# Designing a minibinder against a bacterial monooxygenase

How can a small protein cover exposed hydrophobic side chains while satisfying the charged and polar groups among them? That is the problem at this loop-rich site on an antibiotic biosynthesis monooxygenase from a Solirubrobacterales bacterium. Every structure and binding outcome here is a computational prediction, not a measurement.

Target sequence (possibly a single domain): MAGGGVVHIPWYATLFRGERFEEAIQEIAPIALRYGATEYQVYRARDDQYKFLQMAQFDDKLDFERYWLGEEFVSWRSEYSSWYQVPVIYGFTDLITRGGLGREEHRSDGDQRAAVS

Starting binder, 65 residues: QNRELSKEEQIAVLEEMLEKAKSSPFDPKKPEPPPGFPGIAQFIKSKEDQIAFLENNIQKLKEEQ

Here is the predicted structure of the unmutated complex.
Amino acid sequence: MAGGGVVHIPWYATLFRGERFEEAIQEIAPIALRYGATEYQVYRARDDQYKFLQMAQFDDKLDFERYWLGEEFVSWRSEYSSWYQVPVIYGFTDLITRGGLGREEHRSDGDQRAAVS
Amino acid sequence: QNRELSKEEQIAVLEEMLEKAKSSPFDPKKPEPPPGFPGIAQFIKSKEDQIAFLENNIQKLKEEQ
């Protein structure tokens, strides 16, 4: 079974606003599910506390566009415009492969750059 | 003191960084982005870029609701 489309949205919080941006992004990220996303994730970089990556899985790019350009996200971006840097440039990718290990919950995988696809 | 900086104090910190950026030489081989922004160095390629970045962040704090 082929994977779906994945949008990635890099964000940079403004100076002194990393924690506030972290809280604010949690308001809008789950809303993607109401627009047809099948899952979402937001990551905060370990080596740059202002760098965030929002990801959401959309089978249909038009559903993502409805989310991004919809009233909820547009209002969120306007309300918190002082807390992130512009321009915000998203990318859309196809999932080629993914994998994992069926193991006990005692492991730690700290390599955030090694996407399994 | 472990108190949180006020918005006015945060702006003052950034204004001090801006003055240092204006008065210091810029090394394009070792761009020095503001503290907390190491990943943005790829977009800061000149002294003017560094200054504009700090000016924009100061303006955003001043406009914050």
């Amino acid at each position: 079974m082929a994977g779906g489309g994945v949008v990635h949205i890099p964000w940079y919080a403004t100076l002194f606003r990393g924690e506030r941006f972290e809280e604010a992004i949690q308001e809008i990220a789950p809303i993607a599910l109401r627009y047809g996303a099948t899952e979402y994730q937001v990551y905060r970089a370990r080596d740059d506390q202002y760098k965030f990556l929002q990801m959401a899985q959309f089978d249909d790019k038009l559903d993502f566009e409805r989310y991004w350009l919809g009233e909820e996200f547009v209002s969120w971006r306007s309300e918190y415009s002082s807390w992130y840097q512009v321009p915000v440039i998203y990318g859309f990718t196809d999932l080629i492969t993914r994998g994992g290990l069926g193991r006990e919950e005692h492991r730690s995988d700290g390599d955030q750059r090694a996407a399994v696809s | 003191q472990n108190r949180e900086l006020s918005k006015e104090e945060q702006i003052a910190v950034l204004e001090e960084m801006l003055e240092k950026a204006k008065s210091s030489p810029f090394d394009p081989k070792k761009p020095e982005p503001p503290p907390g922004f190491p990943g943005i160095a790829q977009f800061i390629k000149s002294k003017e870029d560094q200054i504009a970045f700090l000016e924009n962040n100061i303006q955003k704090l001043k406009e914050e609701q």

Each variant is made from and compared with the current lead, initially the starting binder.

## Around the target's Leu15 and Arg17

Problem: What does I40V/N57D, in binder helices 2 and 3, do?

Solution: The predicted effect is strongly negative, with no reliable pose. Binder Ile40 has no steady contact, whereas Asn57 packs against target Leu15 and hydrogen-bonds to its backbone and to Gln85. Aspartate lacks the amide's hydrogen-bond donor, a plausible cause, though the two substitutions are not separated.

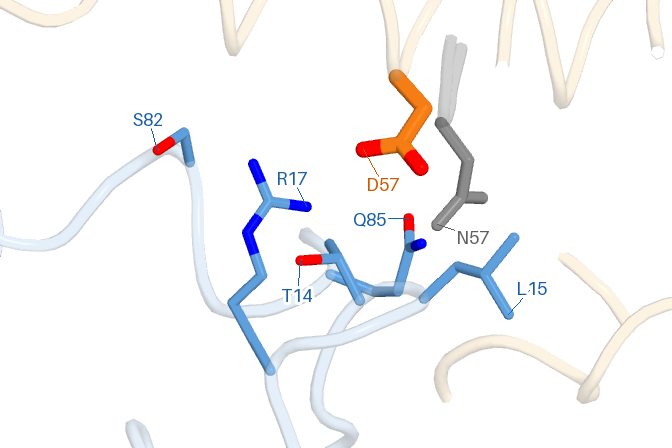
N57D near target Leu15 and Gln85, with the old side chain gray, the new one orange and target residues blue. In every panel, a dashed line is a polar contact in that particular model; some don't hold up in repeat predictions, and the text doesn't count them.

Problem: How does Q10R fare in helix 1?

Solution: Its predicted effect is strongly negative. Binder Gln10 rests on target Phe16 and hydrogen-bonds to Arg17, while the variant finds no dependable placement. Arginine probably cannot replace that bond and brings like charges together.

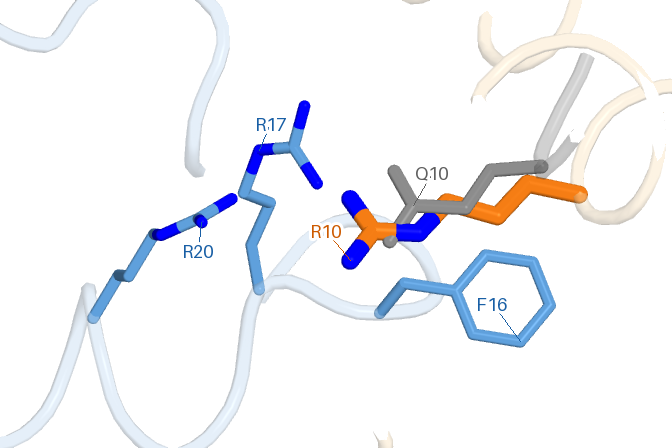
Q10R near target Phe16, Arg17 and Arg20.

Problem: What follows from E64K, near the binder's C-terminus?

Solution: A large negative effect is predicted, and the pose becomes uncertain. Binder Glu64 forms salt bridges with target Arg17 and Arg20, hydrogen-bonds to Trp83 and packs against Arg17 and Ser82. Lysine likely turns attraction into repulsion.

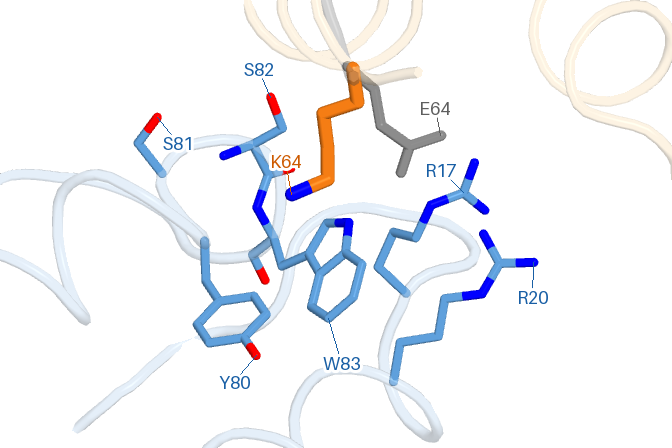
E64K laid onto the earlier pose, near target Arg17, Arg20 and Trp83.

Problem: Does the aromatic substitution Q10F suit helix 1?

Solution: The predicted effect is sharply negative, with no credible pose. Phenylalanine could in principle pack against target Phe16, but it cannot supply glutamine's hydrogen bond to Arg17.

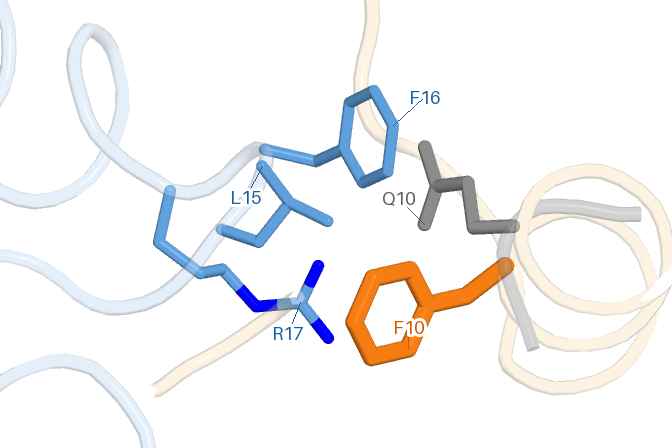
Q10F near target Leu15, Phe16 and Arg17.

Problem: What happens with K7S/L61R, in helices 1 and 3?

Solution: The pair has a strongly negative predicted effect and no trustworthy placement. Binder Lys7 only grazes target Arg17, while Leu61 packs against it. Arginine at 61 may be repelled there, but neither substitution is tested alone.

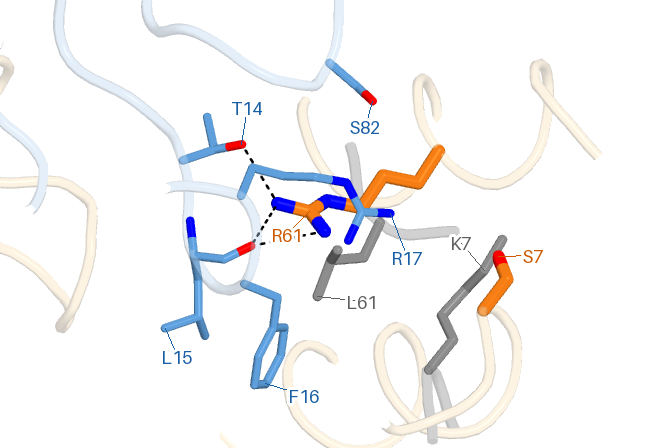
K7S/L61R near target Thr14, Phe16 and Arg17.

## Helix 1 and the target's Phe16

Problem: How does helix 1 respond to L14P?

Solution: The predicted effect is negative, and the pose is unresolved. Binder Leu14 covers target Leu15 and Phe16. Proline offers less hydrophobic reach and may also distort the helix.

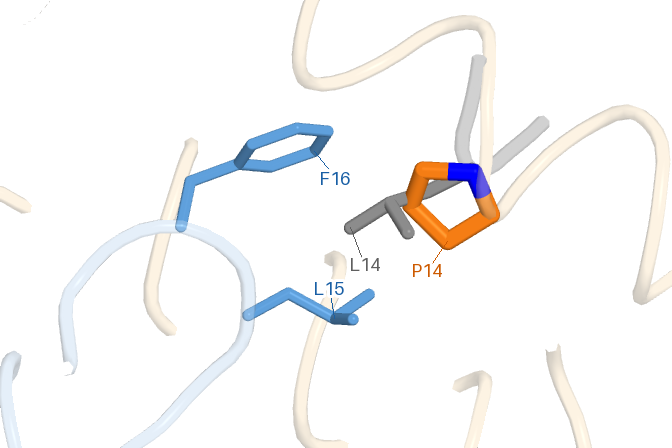
L14P near target Leu15 and Phe16.

Problem: What does the branched side chain of Q10I bring?

Solution: A negative effect is predicted. Binder Ile10 still touches target Phe16 but loses the Arg17 hydrogen bond, and the pose shifts. Binder Glu4 gains a salt bridge to target Arg20, and Ile40 meets Tyr12 and Gln85. However, binder Leu14 leaves Phe16 and Asn57 leaves Leu15, suggesting that Gln10 helps position the whole interface.

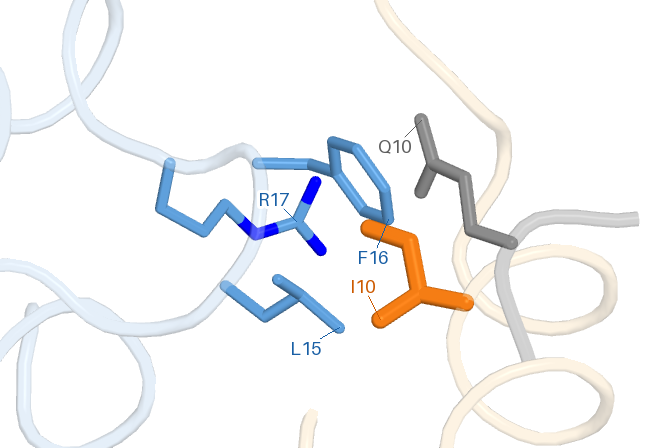
Q10I near target Leu15, Phe16 and Arg17.

## The start of helix 2

Problem: What comes of adding a small side chain with G39S?

Solution: The predicted effect is positive, and this variant becomes the current lead. Binder Gly39 hydrogen-bonds through its backbone to target Asp48, whereas Ser39 packs against that residue. Binder Leu61 gains contact with target Thr14, while Glu64 loses its Arg20 salt bridge. The added packing may explain the gain.

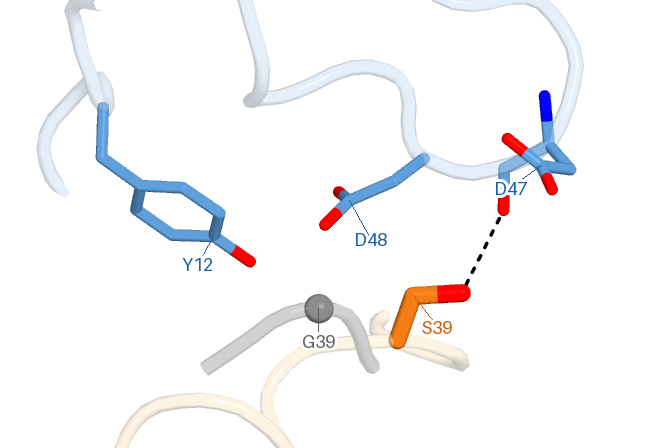
G39S near target Tyr12, Asp47 and Asp48.

Problem: How does F37V, in the loop before helix 2, compare?

Solution: Here the predicted effect is positive, so Val37 joins Ser39 in the current lead. Binder Phe37, by now lying against target Leu15, Phe16 and Tyr50, gives way to a valine without steady contacts. Binder Pro38 gains packing on Leu15, so removing the ring may let the loop settle differently.

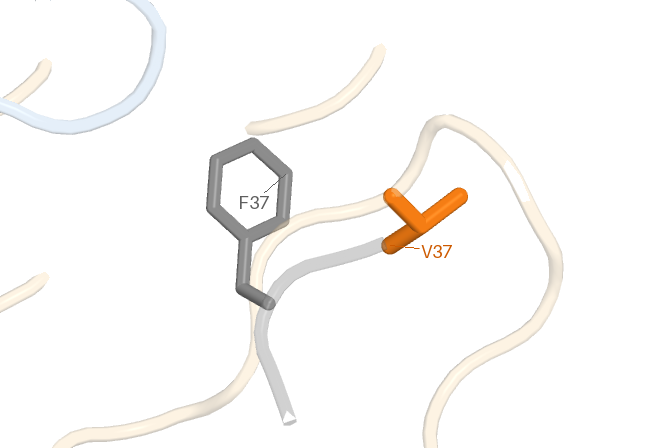
F37V with the old binder laid onto the new pose, and no target residue close enough to draw.

Problem: What does P38G do next door?

Solution: The predicted effect is strongly negative. Binder Pro38 packs against target Leu15, Phe16 and Tyr50, while glycine merely brushes Asp47 and Asp48. Binder Leu5 also leaves Phe16. New binder contacts, Pro34 with Leu15, Val37 with Tyr50 and a Ser39 hydrogen bond to Asp48, apparently fail to compensate.

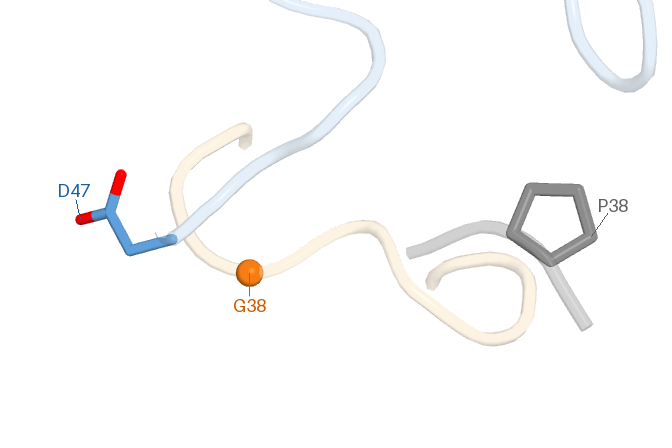
P38G near target Asp47, with the old binder laid onto the new pose.

## The polar contacts of the helices and tail

Problem: How does N57E fare in helix 3?

Solution: A strongly negative effect is predicted, without a reliable pose. Like aspartate, glutamate lacks an amide donor, so it probably cannot reproduce binder Asn57's hydrogen bonding to the target's Leu15 backbone and Gln85.

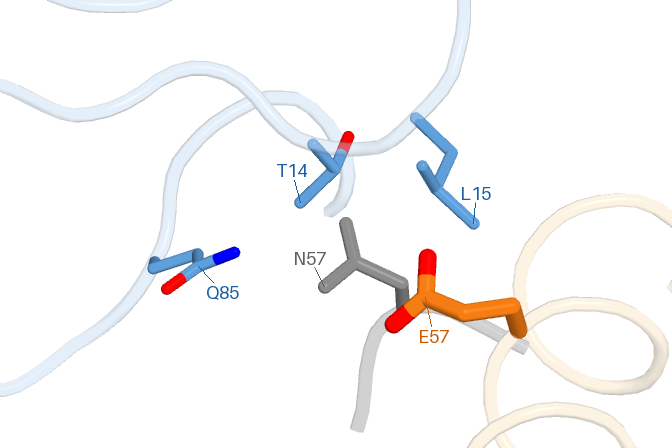
N57E near target Thr14, Leu15 and Gln85.

Problem: What is the result of Q10E/P38G?

Solution: The predicted effect is markedly negative, and no placement is convincing. Glutamate might seem a suitable replacement for binder Gln10 beside target Arg17, but Pro38's hydrophobic packing is removed too. Since P38G alone does poorly, this says little about Glu10.

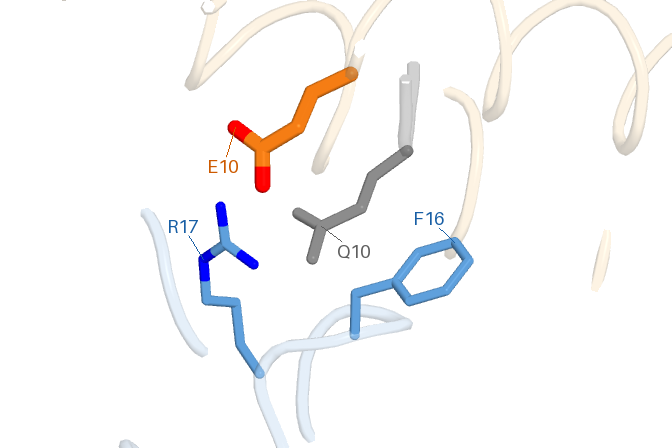
Q10E laid onto the earlier pose, near target Phe16 and Arg17.

Problem: How does the binder's tail take E64R?

Solution: The predicted effect is strongly negative, with an uncertain pose. In the current lead, binder Glu64 again pairs with both target Arg17 and Arg20. Arginine fares like lysine, pointing to charge as the cause.

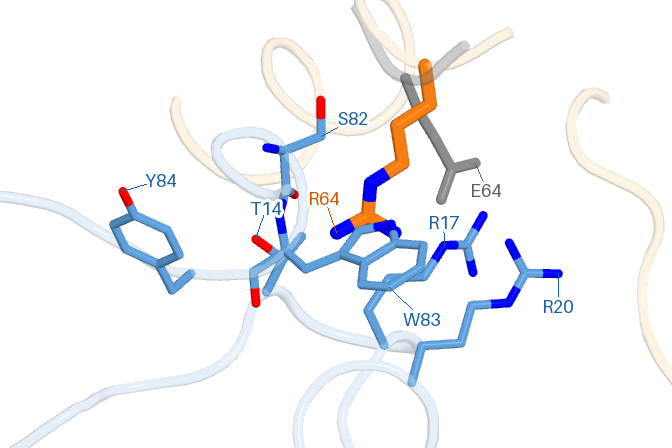
E64R laid onto the earlier pose, near target Arg17, Arg20 and Trp83.

## The binder's long loop and the target's Leu15

Problem: What does S24T/P38G produce?

Solution: Its predicted effect is heavily negative, and no dependable pose emerges. Binder Ser24 has no steady target contact, and threonine there evidently does not offset losing Pro38's packing on target Leu15, Phe16 and Tyr50.

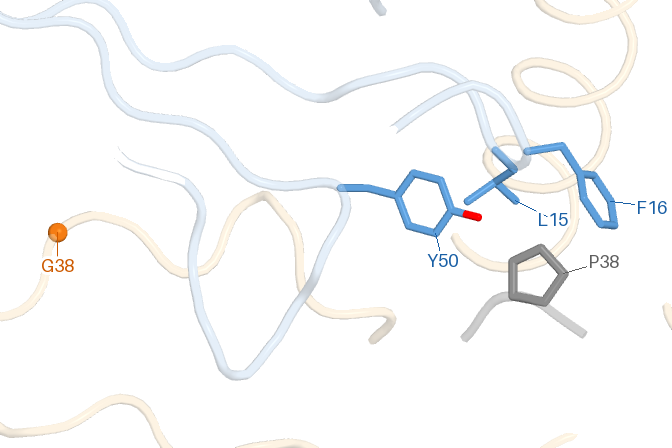
P38G laid onto the earlier pose, near target Leu15, Phe16 and Tyr50.

Problem: What happens when N57Q lengthens the amide side chain?

Solution: A large negative effect is predicted. Binder Gln57 keeps asparagine's contacts with target Leu15 and Gln85, but the pose shifts: binder Leu5 leaves Phe16, and Pro38 leaves Leu15 and Tyr50. The extra methylene seems to preserve local bonds at the expense of packing elsewhere.

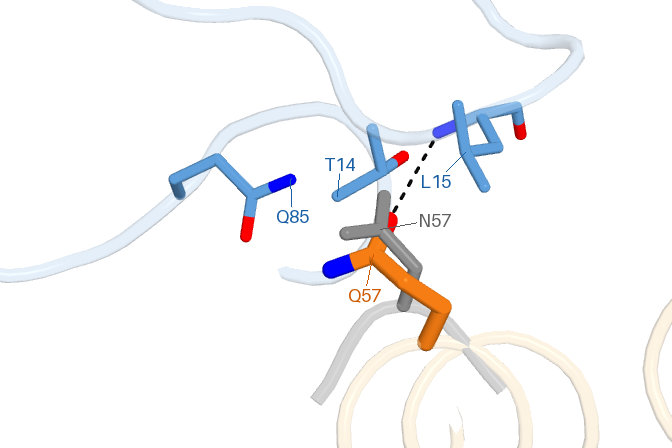
N57Q near target Thr14, Leu15 and Gln85.

Problem: How does P33L/P38G perform?

Solution: The predicted effect is positive, and both substitutions enter the current lead. Binder Gly38 trades proline's packing for a backbone hydrogen bond to target Asp48. Binder Gly36 bonds backbone to backbone with target Gln49, Pro34 packs on Leu15, and Val37 on Tyr50. Binder Leu5 loses Phe16, and Glu64 loses Ser82.

Because P38G alone does poorly in the same lead, P33L makes the difference alongside it, although P33L is never tested alone. Neither proline nor leucine at 33 steadily touches the target, so the benefit may come through loop shape.

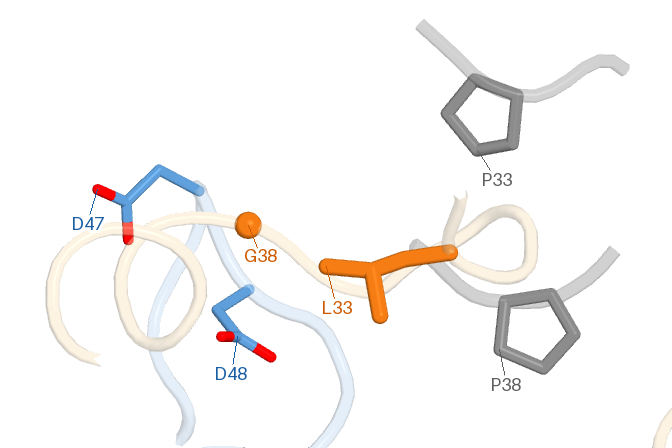
P33L/P38G near target Asp47 and Asp48, with the old binder laid onto the new pose.

## What this target wants

The best design carries P33L/F37V/P38G/G39S. It is predicted to be far better than the start, with a confidently modelled interface.

Final binder: QNRELSKEEQIAVLEEMLEKAKSSPFDPKKPELPPGVGSIAQFIKSKEDQIAFLENNIQKLKEEQ

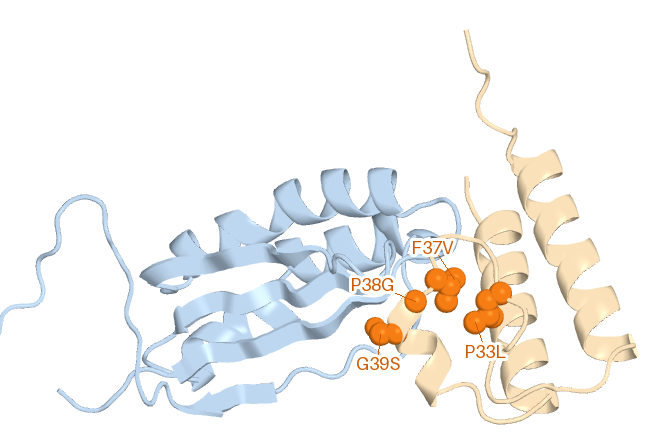
The final complex, with the target pale blue, the binder pale orange and side chains that differ from the start as orange spheres.

The predictions favor hydrophobic cover for target Leu15 and Phe16, supplied by binder Val13, Leu14, Pro34 and Phe53. They also favor precise polar partners: binder Gln10 for target Arg17, the short amide of Asn57 for the Leu15 backbone and Gln85, and acidic Glu64 for Arg17 and Trp83. Binder Lys60 bonds to the backbone of target Ser81 and Tyr84, while Leu61 packs on Thr14 and Arg17.

At binder positions 36 to 39, they favor small residues that bring the backbone close to target Asp48 and Gln49, with Val37 on Tyr50 and Ser39 bonding to Lys51. They disfavor new positive charge near target Arg17, hydrophobic replacements for binder Gln10, acidic or longer side chains at 57, proline at 14, and glycine at 38 without the accompanying Leu33.